# An antibody Fv against a Streptomyces Ig domain-containing protein

The target was an Ig domain-containing protein from Streptomyces: QQARFRGLKTNWHLSAVEPGKRWSLQELDADGKPVGAPQAVVAPTPELDAGPLPAAAKGALYEATVKTNTTATTRYAVTSGTLPAGLVLNADTGGIVGTPVRTGAAPFTVTAYQSSGQPTARRDYVIEVGGH

The starting Fv, numbered sequentially along each chain: VH: QVQLVQSGAEVKKPGSSVKVSCKASGYTVTNHHTHWVRQAPGQGLEWIGWILLKIDWTEYNEKFKGKATITADESTNTAYMELSSLRSEDTAVYYCARGEDSPYLAYWGQGTLVTVSS VL: DIQMTQSPSTLSASVGDRVTITCRSSQSLLDESGNNNLEWYQQKPGKAPKLLIYKASTLQSGVPARFSGSGSGTEFTLTISSLQPDDFATYYCFQTDQAPLTFGQGTKVEVK

Co-folded model of the target and the binder:
Amino acid sequence: QQARFRGLKTNWHLSAVEPGKRWSLQELDADGKPVGAPQAVVAPTPELDAGPLPAAAKGALYEATVKTNTTATTRYAVTSGTLPAGLVLNADTGGIVGTPVRTGAAPFTVTAYQSSGQPTARRDYVIEVGGH
Amino acid sequence: QVQLVQSGAEVKKPGSSVKVSCKASGYTVTNHHTHWVRQAPGQGLEWIGWILLKIDWTEYNEKFKGKATITADESTNTAYMELSSLRSEDTAVYYCARGEDSPYLAYWGQGTLVTVSS
Amino acid sequence: DIQMTQSPSTLSASVGDRVTITCRSSQSLLDESGNNNLEWYQQKPGKAPKLLIYKASTLQSGVPARFSGSGSGTEFTLTISSLQPDDFATYYCFQTDQAPLTFGQGTKVEVK
Repeated sequence: QQARFRGLKTNWHLSAVEPGKRWSLQELDADGKPVGAPQAVVAPTPELDAGPLPAAAKGALYEATVKTNTTATTRYAVTSGTLPAGLVLNADTGGIVGTPVRTGAAPFTVTAYQSSGQPTARRDYVIEVGGH
Repeated sequence: QVQLVQSGAEVKKPGSSVKVSCKASGYTVTNHHTHWVRQAPGQGLEWIGWILLKIDWTEYNEKFKGKATITADESTNTAYMELSSLRSEDTAVYYCARGEDSPYLAYWGQGTLVTVSS
Repeated sequence: DIQMTQSPSTLSASVGDRVTITCRSSQSLLDESGNNNLEWYQQKPGKAPKLLIYKASTLQSGVPARFSGSGSGTEFTLTISSLQPDDFATYYCFQTDQAPLTFGQGTKVEVK
């Protein structure tokens, strides 16, 4: 079972002791056999993906994603500012999709939450909407 | 001086409904979780659910889905919980409480006794 | 769902006693930031619960220092170092790691 950590090398095996919280990292040799003892790792502090988000074009389908670096996140919300008109945030996935209807810069803030309702990460973004 | 003041005790007949209010002062109800907790006579505490109005997020304990409806009104700074199809086992004290970013409940309403009897 | 089990259900004690209440969760309450999402509440008859401890071991403002919390993961302890007359009450643990949020069944501390 593999965890979703960025930069994990293919010759390592990451397994969940507690999904989203604690992990076991085992180095493997070229034949897939363990090299040394497994290491305990703790999930990194939750962070939202760094920007910048892709620019949008008025009238064209837009797709982007804002996600945390962990699987413990269960909800995303715009908590300040607004998305460009015509775009919506999927609260479960962090996907931003739609067809923008006006040009301009749209600054906004996304907050990520755990199932307990606890906010765990916040980041400011801008989507630039250009003409056709 | 954060304060939560709940509506007064209610005596209700089986099959009716009740709406308990929880008026917040010293803060904006929209920006914080408002939790509802029940306690039947002589029993322990049970979490019913919460609302975070700022992001339109309501969660319920599955046990209370279909029984409880949690709402809030920003203009009056008041949270509500409505209980429907009341039965005698719904007799309890119902509390509202404010959660912080961490959902620890530092502020509680005084409780509202709902008594369901024929 | 995370189930919370307290022990004992009832505890008889005298003023001055050291009191220990245990709370066990069916899943770890240790989050990604290293916090244990476990709280302790005190409740007296006819009153709303009062928060004593959050994040397993952080004492809430205004709570006497004789109260302390310890533990991590799945097992937690509330300790009253020297029981006072004001401490006869029912105590609840409460997990805030994941919804549905759940209380333990309570521990009543009563006069011996």

Every structure and every effect on binding described here was predicted by computation, not measured.

## Heavy CDR3 and CDR2

The first step, heavy D101R + light L29V, gave a much lower predicted affinity than the starting design and was discarded. Heavy Asp101 had rested against target Pro119, while light Leu29 had no consistent contact. The variant could not be placed reliably on the target. A positive arginine near target Arg122 may have been repelled, although the light substitution could also have disturbed its own loop.

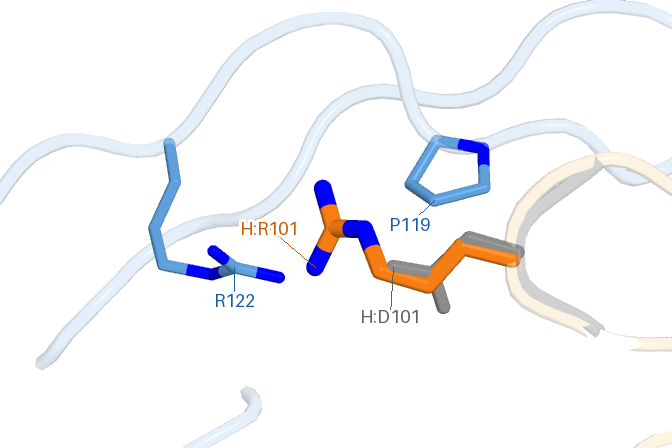
Heavy D101R is overlaid on the earlier pose near target Pro119 and Arg122, with the old side chain gray, the new one orange and target residues blue. Dashes in these pictures mark polar contacts in a single prediction; the text follows the consensus of the predictions, so the two can differ.

Heavy L52E + light S28K + light L101F was expected to hurt binding, so the starting design stayed. Heavy Leu52 had grazed target Tyr113, light Leu101 had packed against target Ser116, and light Ser28 had no regular partner. No dependable pose emerged. Burying a charge beside the tyrosine or crowding the serine with a ring could each explain the loss.

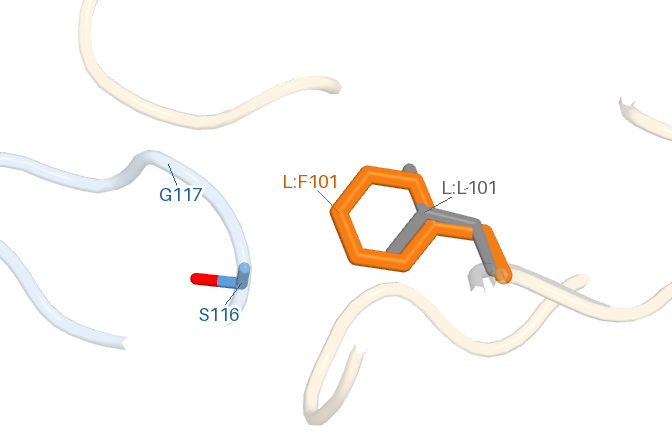
Light L101F is overlaid on the earlier pose beside target Ser116 and Gly117.

With heavy L52Y + light D31N, predicted affinity was higher, and this became the best design so far. Where leucine had only brushed target Tyr113, heavy Tyr52 packed against it and formed a hydrogen bond, a combination that a ring bearing a hydroxyl allows. The light substitution gave up a faint contact with target Gln118. The pose also shifted, bringing heavy His33 onto target Tyr113 and moving heavy Ile55 from that residue to target Arg75 and Ala91. The tyrosine seemed the likelier source of the gain, but it was not tested alone.

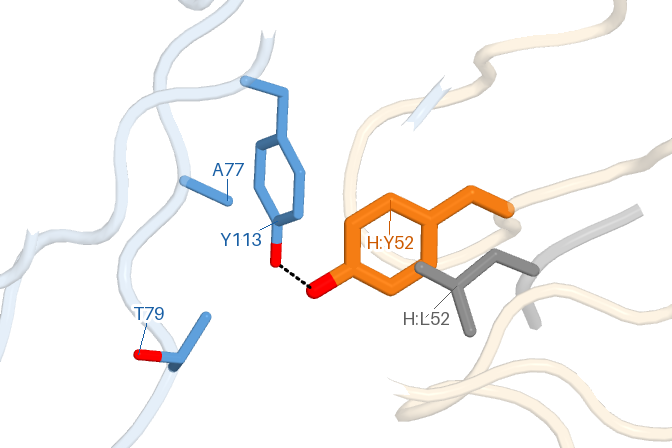
Heavy L52Y is shown with target Ala77, Thr79 and Tyr113.

The next step, heavy Y52D + light S33E + light D97Q, lowered predicted affinity and was dropped. Heavy Asp52 kept neither the packing nor the hydrogen bond with target Tyr113. Light Glu33 lost the serine's slight contact with target Thr45 and Pro46, and light Gln97 only skimmed target Gln114 and Ser116, without the earlier backbone hydrogen bond to Gln114. Both acidic residues tried at heavy 52 had now appeared in poorer designs, suggesting that a carboxylate was a bad match for the target's aromatic ring.

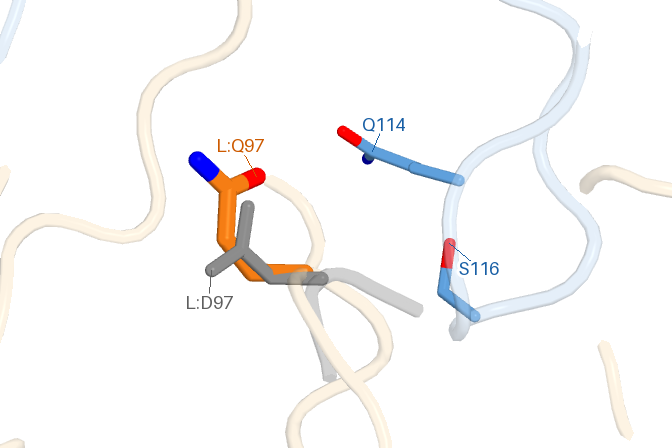
Light D97Q is shown with target Gln114 and Ser116.

## Around the target's Gln114 to Pro119 loop

Light S33G + light Q98N left predicted affinity about the same and was not kept. Light Gly33 retained a glancing contact with target Pro46 but not Thr45. Light Asn98 brushed target Ser115 and Ser116, where glutamine had brushed Ser116. Exchanging marginal contacts for others like them apparently mattered little.

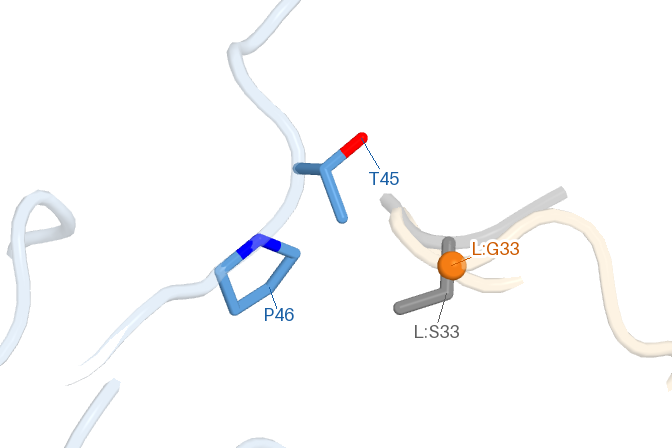
Light S33G is shown beside target Thr45 and Pro46.

Predicted affinity fell sharply with heavy W57Y + heavy D101W + heavy Y104T, and the set was rejected. In the best design so far, heavy Trp57 lay across target Arg75, Tyr113, Ser115 and Gly117. Heavy Asp101 met target Pro119 and formed a salt bridge with target Arg122, while heavy Tyr104 packed against target Gln118 and hydrogen-bonded to its backbone. The variant had no trustworthy pose. It had shrunk a broad ring, removed a charge and shortened a hydrogen-bonding side chain all at once, and any of these could have been costly.

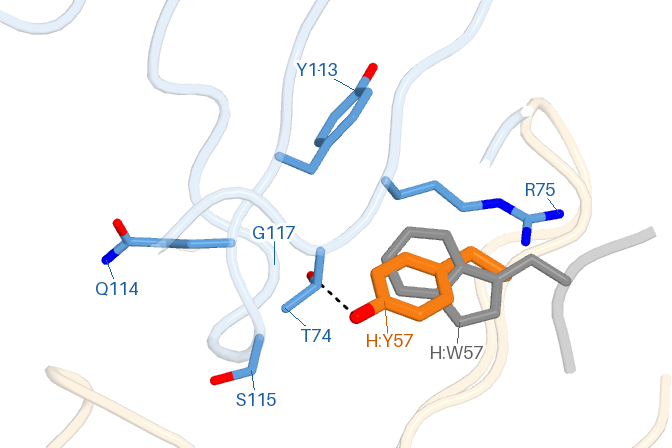
Heavy W57Y is shown among target Arg75, Tyr113, Ser115 and Gly117.

Heavy H33I + light N37Q was expected to hurt binding badly and was also set aside. Heavy His33 had leaned on target Tyr113, and light Asn37 had hydrogen-bonded to target Gln118. The new complex was too uncertain to read contacts from. Isoleucine may have fitted poorly in place of a flat ring, or glutamine's extra carbon may have carried the amide out of bonding position.

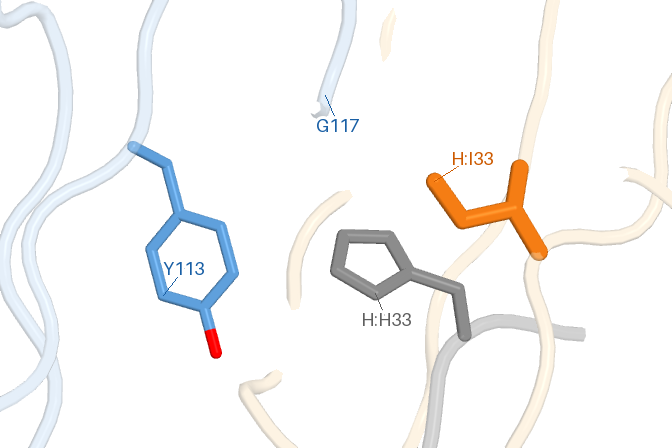
Heavy H33I is shown with target Tyr113 and Gly117.

## Light CDR1 and CDR3, and the heavy tryptophans

Light L30F + light E32K + light S33G made no appreciable difference to predicted affinity and was not adopted. Light Phe30 packed against target Pro19, whereas leucine had met Glu18. Light Lys32 lay against target Pro46 as glutamate had, light Gly33 made no lasting contact, and heavy Asp101 slipped off target Pro119. The tolerated charge reversal suggested that the proline contact depended on side-chain carbons more than on charge.

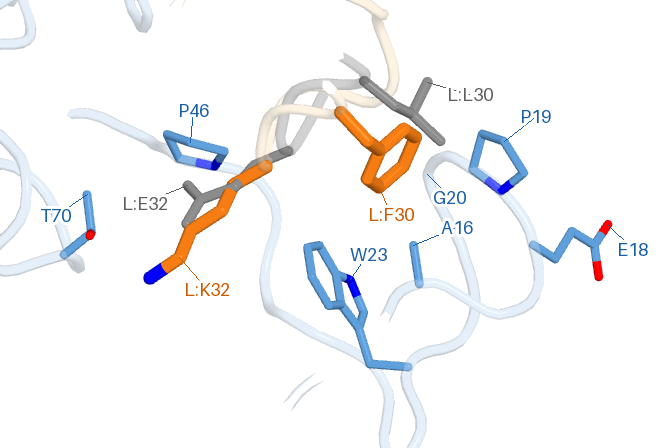
Light E32K and light L30F are shown near target Glu18, Pro19, Pro46 and Thr70.

For heavy W57F + light A99H + light L101Y, predicted affinity was far lower, and the best design so far stood. Light Ala99 had grazed target Ser115 and Ser116, light Leu101 had packed against Ser116, and heavy Trp57 had covered the patch around target Tyr113. With no reliable new pose, the cause could only be inferred. Phenylalanine may have covered too little of that patch, or the larger light-chain rings may have crowded the serines.

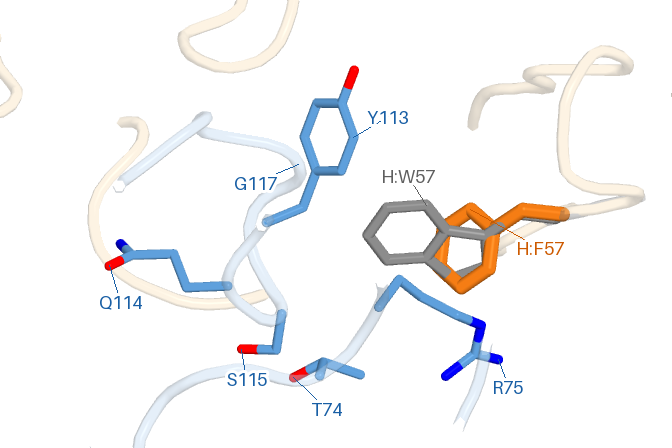
Heavy W57F is overlaid on the earlier pose among target Arg75, Tyr113, Ser115 and Gly117.

Light E32S + light A99L was expected to help binding, and both substitutions were carried forward. Light Leu99 packed against target Ser116, which alanine had scarcely reached. Light Ser32 traded glutamate's packing against target Pro46 for faint contacts with target Lys21 and Ala43 through Pro46. Elsewhere, heavy His33, Trp50 and Asp101 lost their packing against target Tyr113, Ser116 and Pro119, respectively. Leucine may have filled a gap well enough to outweigh those losses, although its share could not be separated from the serine's.

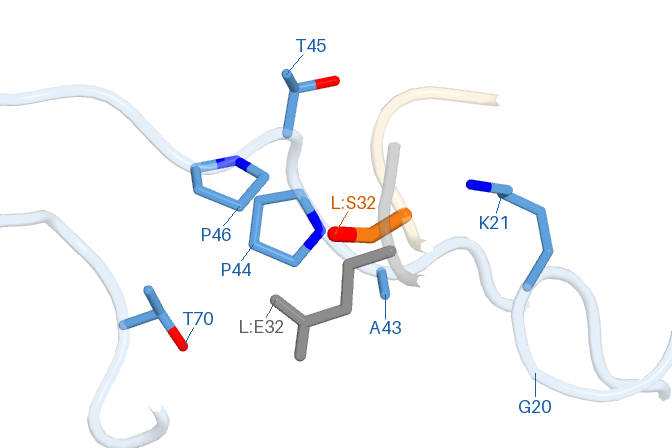
Light E32S is shown with target Lys21, Ala43, Pro44, Thr45 and Pro46.

Heavy S102G + light N31D + light S33N raised predicted affinity and became the best design so far. Light Ser33 had only skimmed target Thr45 and Pro46, but Asn33 packed against Pro46 and hydrogen-bonded to the backbone of target Thr120. Neighbouring light Ser32 also settled against Pro46. Light Asp31, a return to the starting residue, brushed target Lys21 as asparagine had. Heavy Gly102 kept the serine's slight contacts with target Gln118 and Pro119 and also grazed Gly117. The reach of the new amide offered the clearest explanation, though this step did not isolate it.

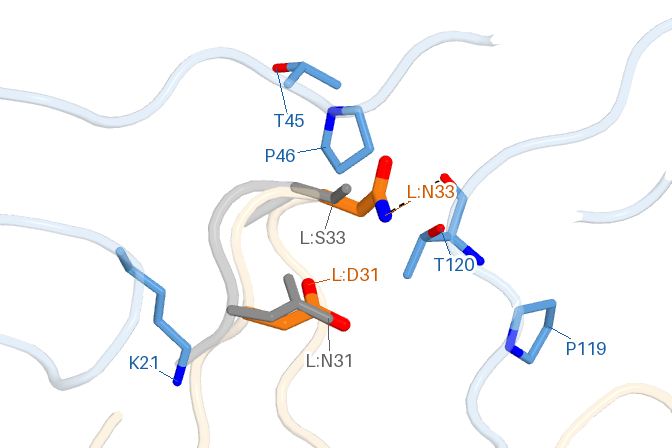
Light S33N and light N31D are shown with target Lys21, Pro46 and Thr120.

Heavy W50F + light L99F brought a large drop in predicted affinity and was discarded. Heavy Trp50 had packed against target Gly117, which phenylalanine hardly reached. Light Leu99 had by now engaged target Ser115 and Ser116, whereas Phe99 held only Ser115. The pose shifted, breaking the hydrogen bond from heavy Tyr52 to target Tyr113, and new contacts such as a backbone hydrogen bond between heavy Asp56 and target Arg75 did not compensate. Less bulk on the heavy side and more on the light side may have unseated the target loop.

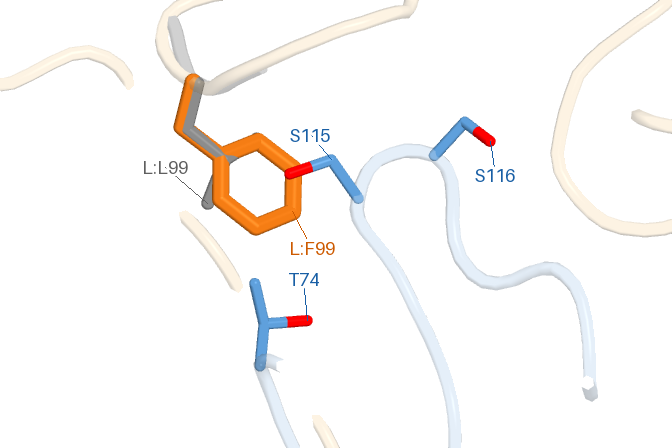
Light L99F is shown near target Thr74, Ser115 and Ser116, with the old binder overlaid on the new pose.

## The surface around target Glu18, Lys21 and Pro46

After light L30K + light D97N, predicted affinity was essentially unchanged, and neither substitution was kept. Light Lys30 lost leucine's faint contacts with target Glu18, Lys21 and Arg22. Light Asp97 had formed a salt bridge with target Lys21 and a backbone hydrogen bond with target Gln114, yet Asn97 merely grazed target Ser116. The contacts did not explain why this cost so little, although polar pairs exposed to water often contribute less than they appear to.

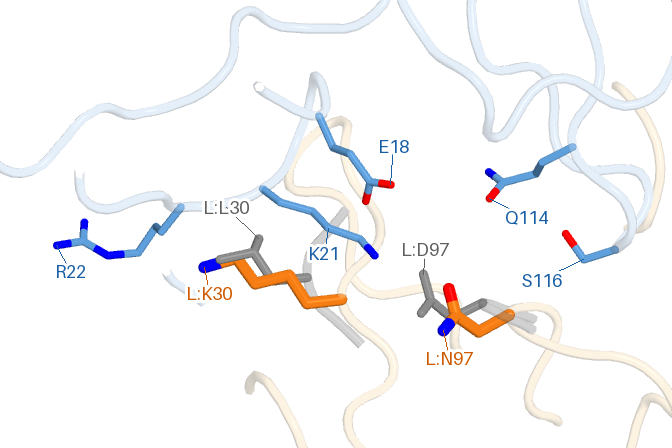
Light D97N and light L30K are shown with target Glu18, Lys21, Arg22, Gln114 and Ser116.

Light S28Y + light N33S + light N37G had a lower predicted affinity and was dropped. Light Ser28 had packed against and hydrogen-bonded to target Glu18, while tyrosine lay against target Pro19 instead. Light Ser33 gave up target Pro46 and the Thr120 backbone for a faint touch on Pro119, and light Ser32 lost its packing on Pro46 too. Light Gly37, lacking a side chain, could not keep asparagine's hydrogen bond and packing with target Gln118. The lost hydrogen bonds plausibly accounted for the decline, with no single one shown to be responsible.

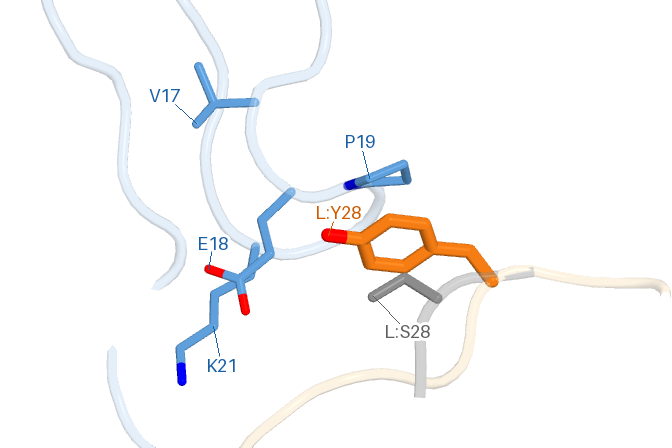
Light S28Y is shown with target Val17, Glu18, Pro19 and Lys21.

Heavy H32Y + light S32E was expected neither to help nor to hurt, and was not retained. Neither histidine nor tyrosine at heavy 32 contacted the target consistently. Light Glu32 packed against target Pro46 as serine had. The backbone hydrogen bond between light Asp97 and target Gln114 disappeared, again without evident cost.

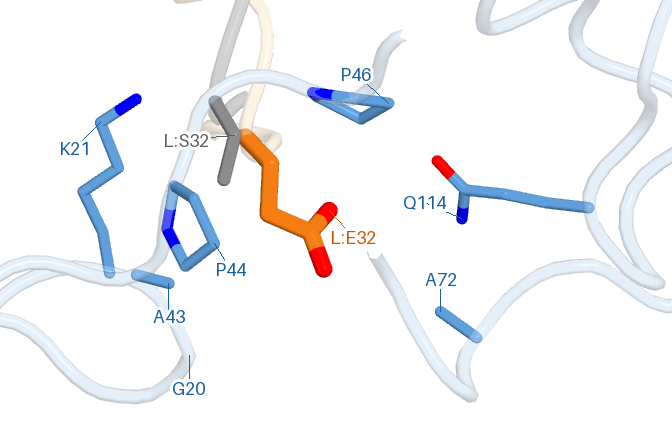
Light S32E is shown near target Lys21, Pro46 and Gln114.

Predicted affinity held level with heavy T58I + light S32E + light D97N, leaving the best design so far in place. Heavy 58 had no steady partner before or after. Light Glu32 kept target Pro46 and added packing and a hydrogen bond with target Thr70, while light Asn97 lost the bonds to target Lys21 and Gln114. Nearby gains, including a hydrogen bond from light Asp31 to target Gln114, may have offset the losses, or all of these contacts may have been minor.

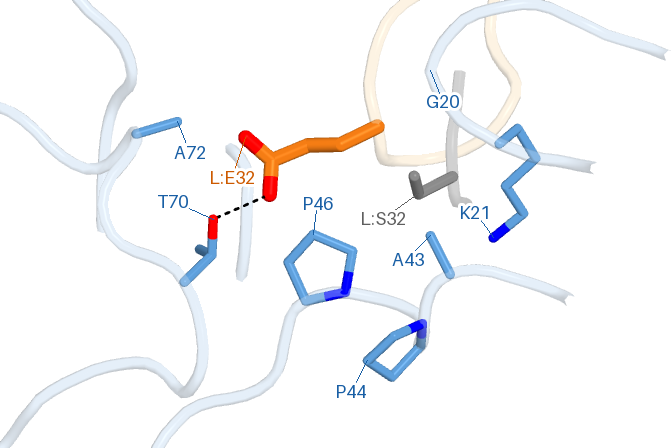
Light S32E is shown near target Pro44, Pro46 and Thr70.

## The whole interface

The best design overall came from the heavy S102G + light N31D + light S33N step, and its predicted affinity was far higher than at the start. Its net changes were heavy L52Y + heavy S102G + light E32S + light S33N + light A99L, and its interface was modelled with confidence.

Its sequence: VH: QVQLVQSGAEVKKPGSSVKVSCKASGYTVTNHHTHWVRQAPGQGLEWIGWIYLKIDWTEYNEKFKGKATITADESTNTAYMELSSLRSEDTAVYYCARGEDGPYLAYWGQGTLVTVSS VL: DIQMTQSPSTLSASVGDRVTITCRSSQSLLDSNGNNNLEWYQQKPGKAPKLLIYKASTLQSGVPARFSGSGSGTEFTLTISSLQPDDFATYYCFQTDQLPLTFGQGTKVEVK

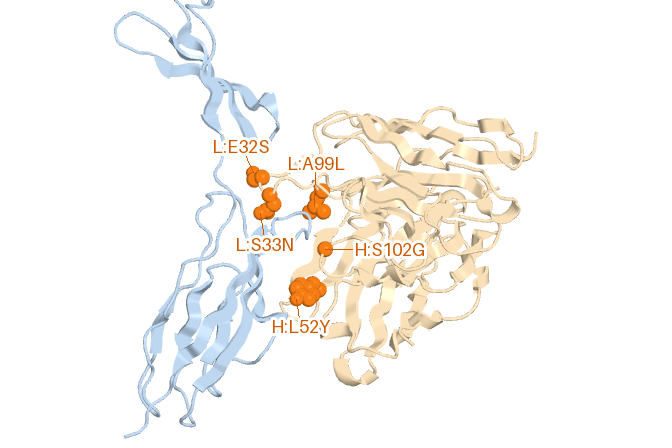
The final complex is shown with the target pale blue, the binder pale orange and the side chains that differ from the start as orange spheres.

Because substitutions always came in groups, the preferences at single positions remained inferences. On the heavy chain, the predictions favored broad aromatic surfaces: Tyr52 to pack against and hydrogen-bond with target Tyr113, Trp57 to span the patch around it, and Trp50 to lie against target Gly117. Alongside these, hydrophobic heavy Ile55 met target Arg75, Ala77 and Ala91, heavy Lys54 bonded to the backbone of target Val78, heavy Pro103 rested on target Gly117 and Gln118, and acidic heavy Asp101 paired with target Arg122.

On the light chain, they favored leucines at 99 and 101, with Leu99 against target Ser115 and Ser116, and compact hydrogen-bonding residues elsewhere: Asn33 for the backbone of target Thr120, Asn37 and Thr96 for target Gln118, and Ser28 for target Glu18. Light 30 and 32 accepted varied side chains, and light 97 tolerated asparagine.

The predictions disfavored designs that shrank heavy Trp50 or Trp57, put an acid at heavy 52 or isoleucine at heavy 33, swapped heavy Asp101 for a bulky residue, replaced light Asn37, or brought aromatic rings to light 99 or 101.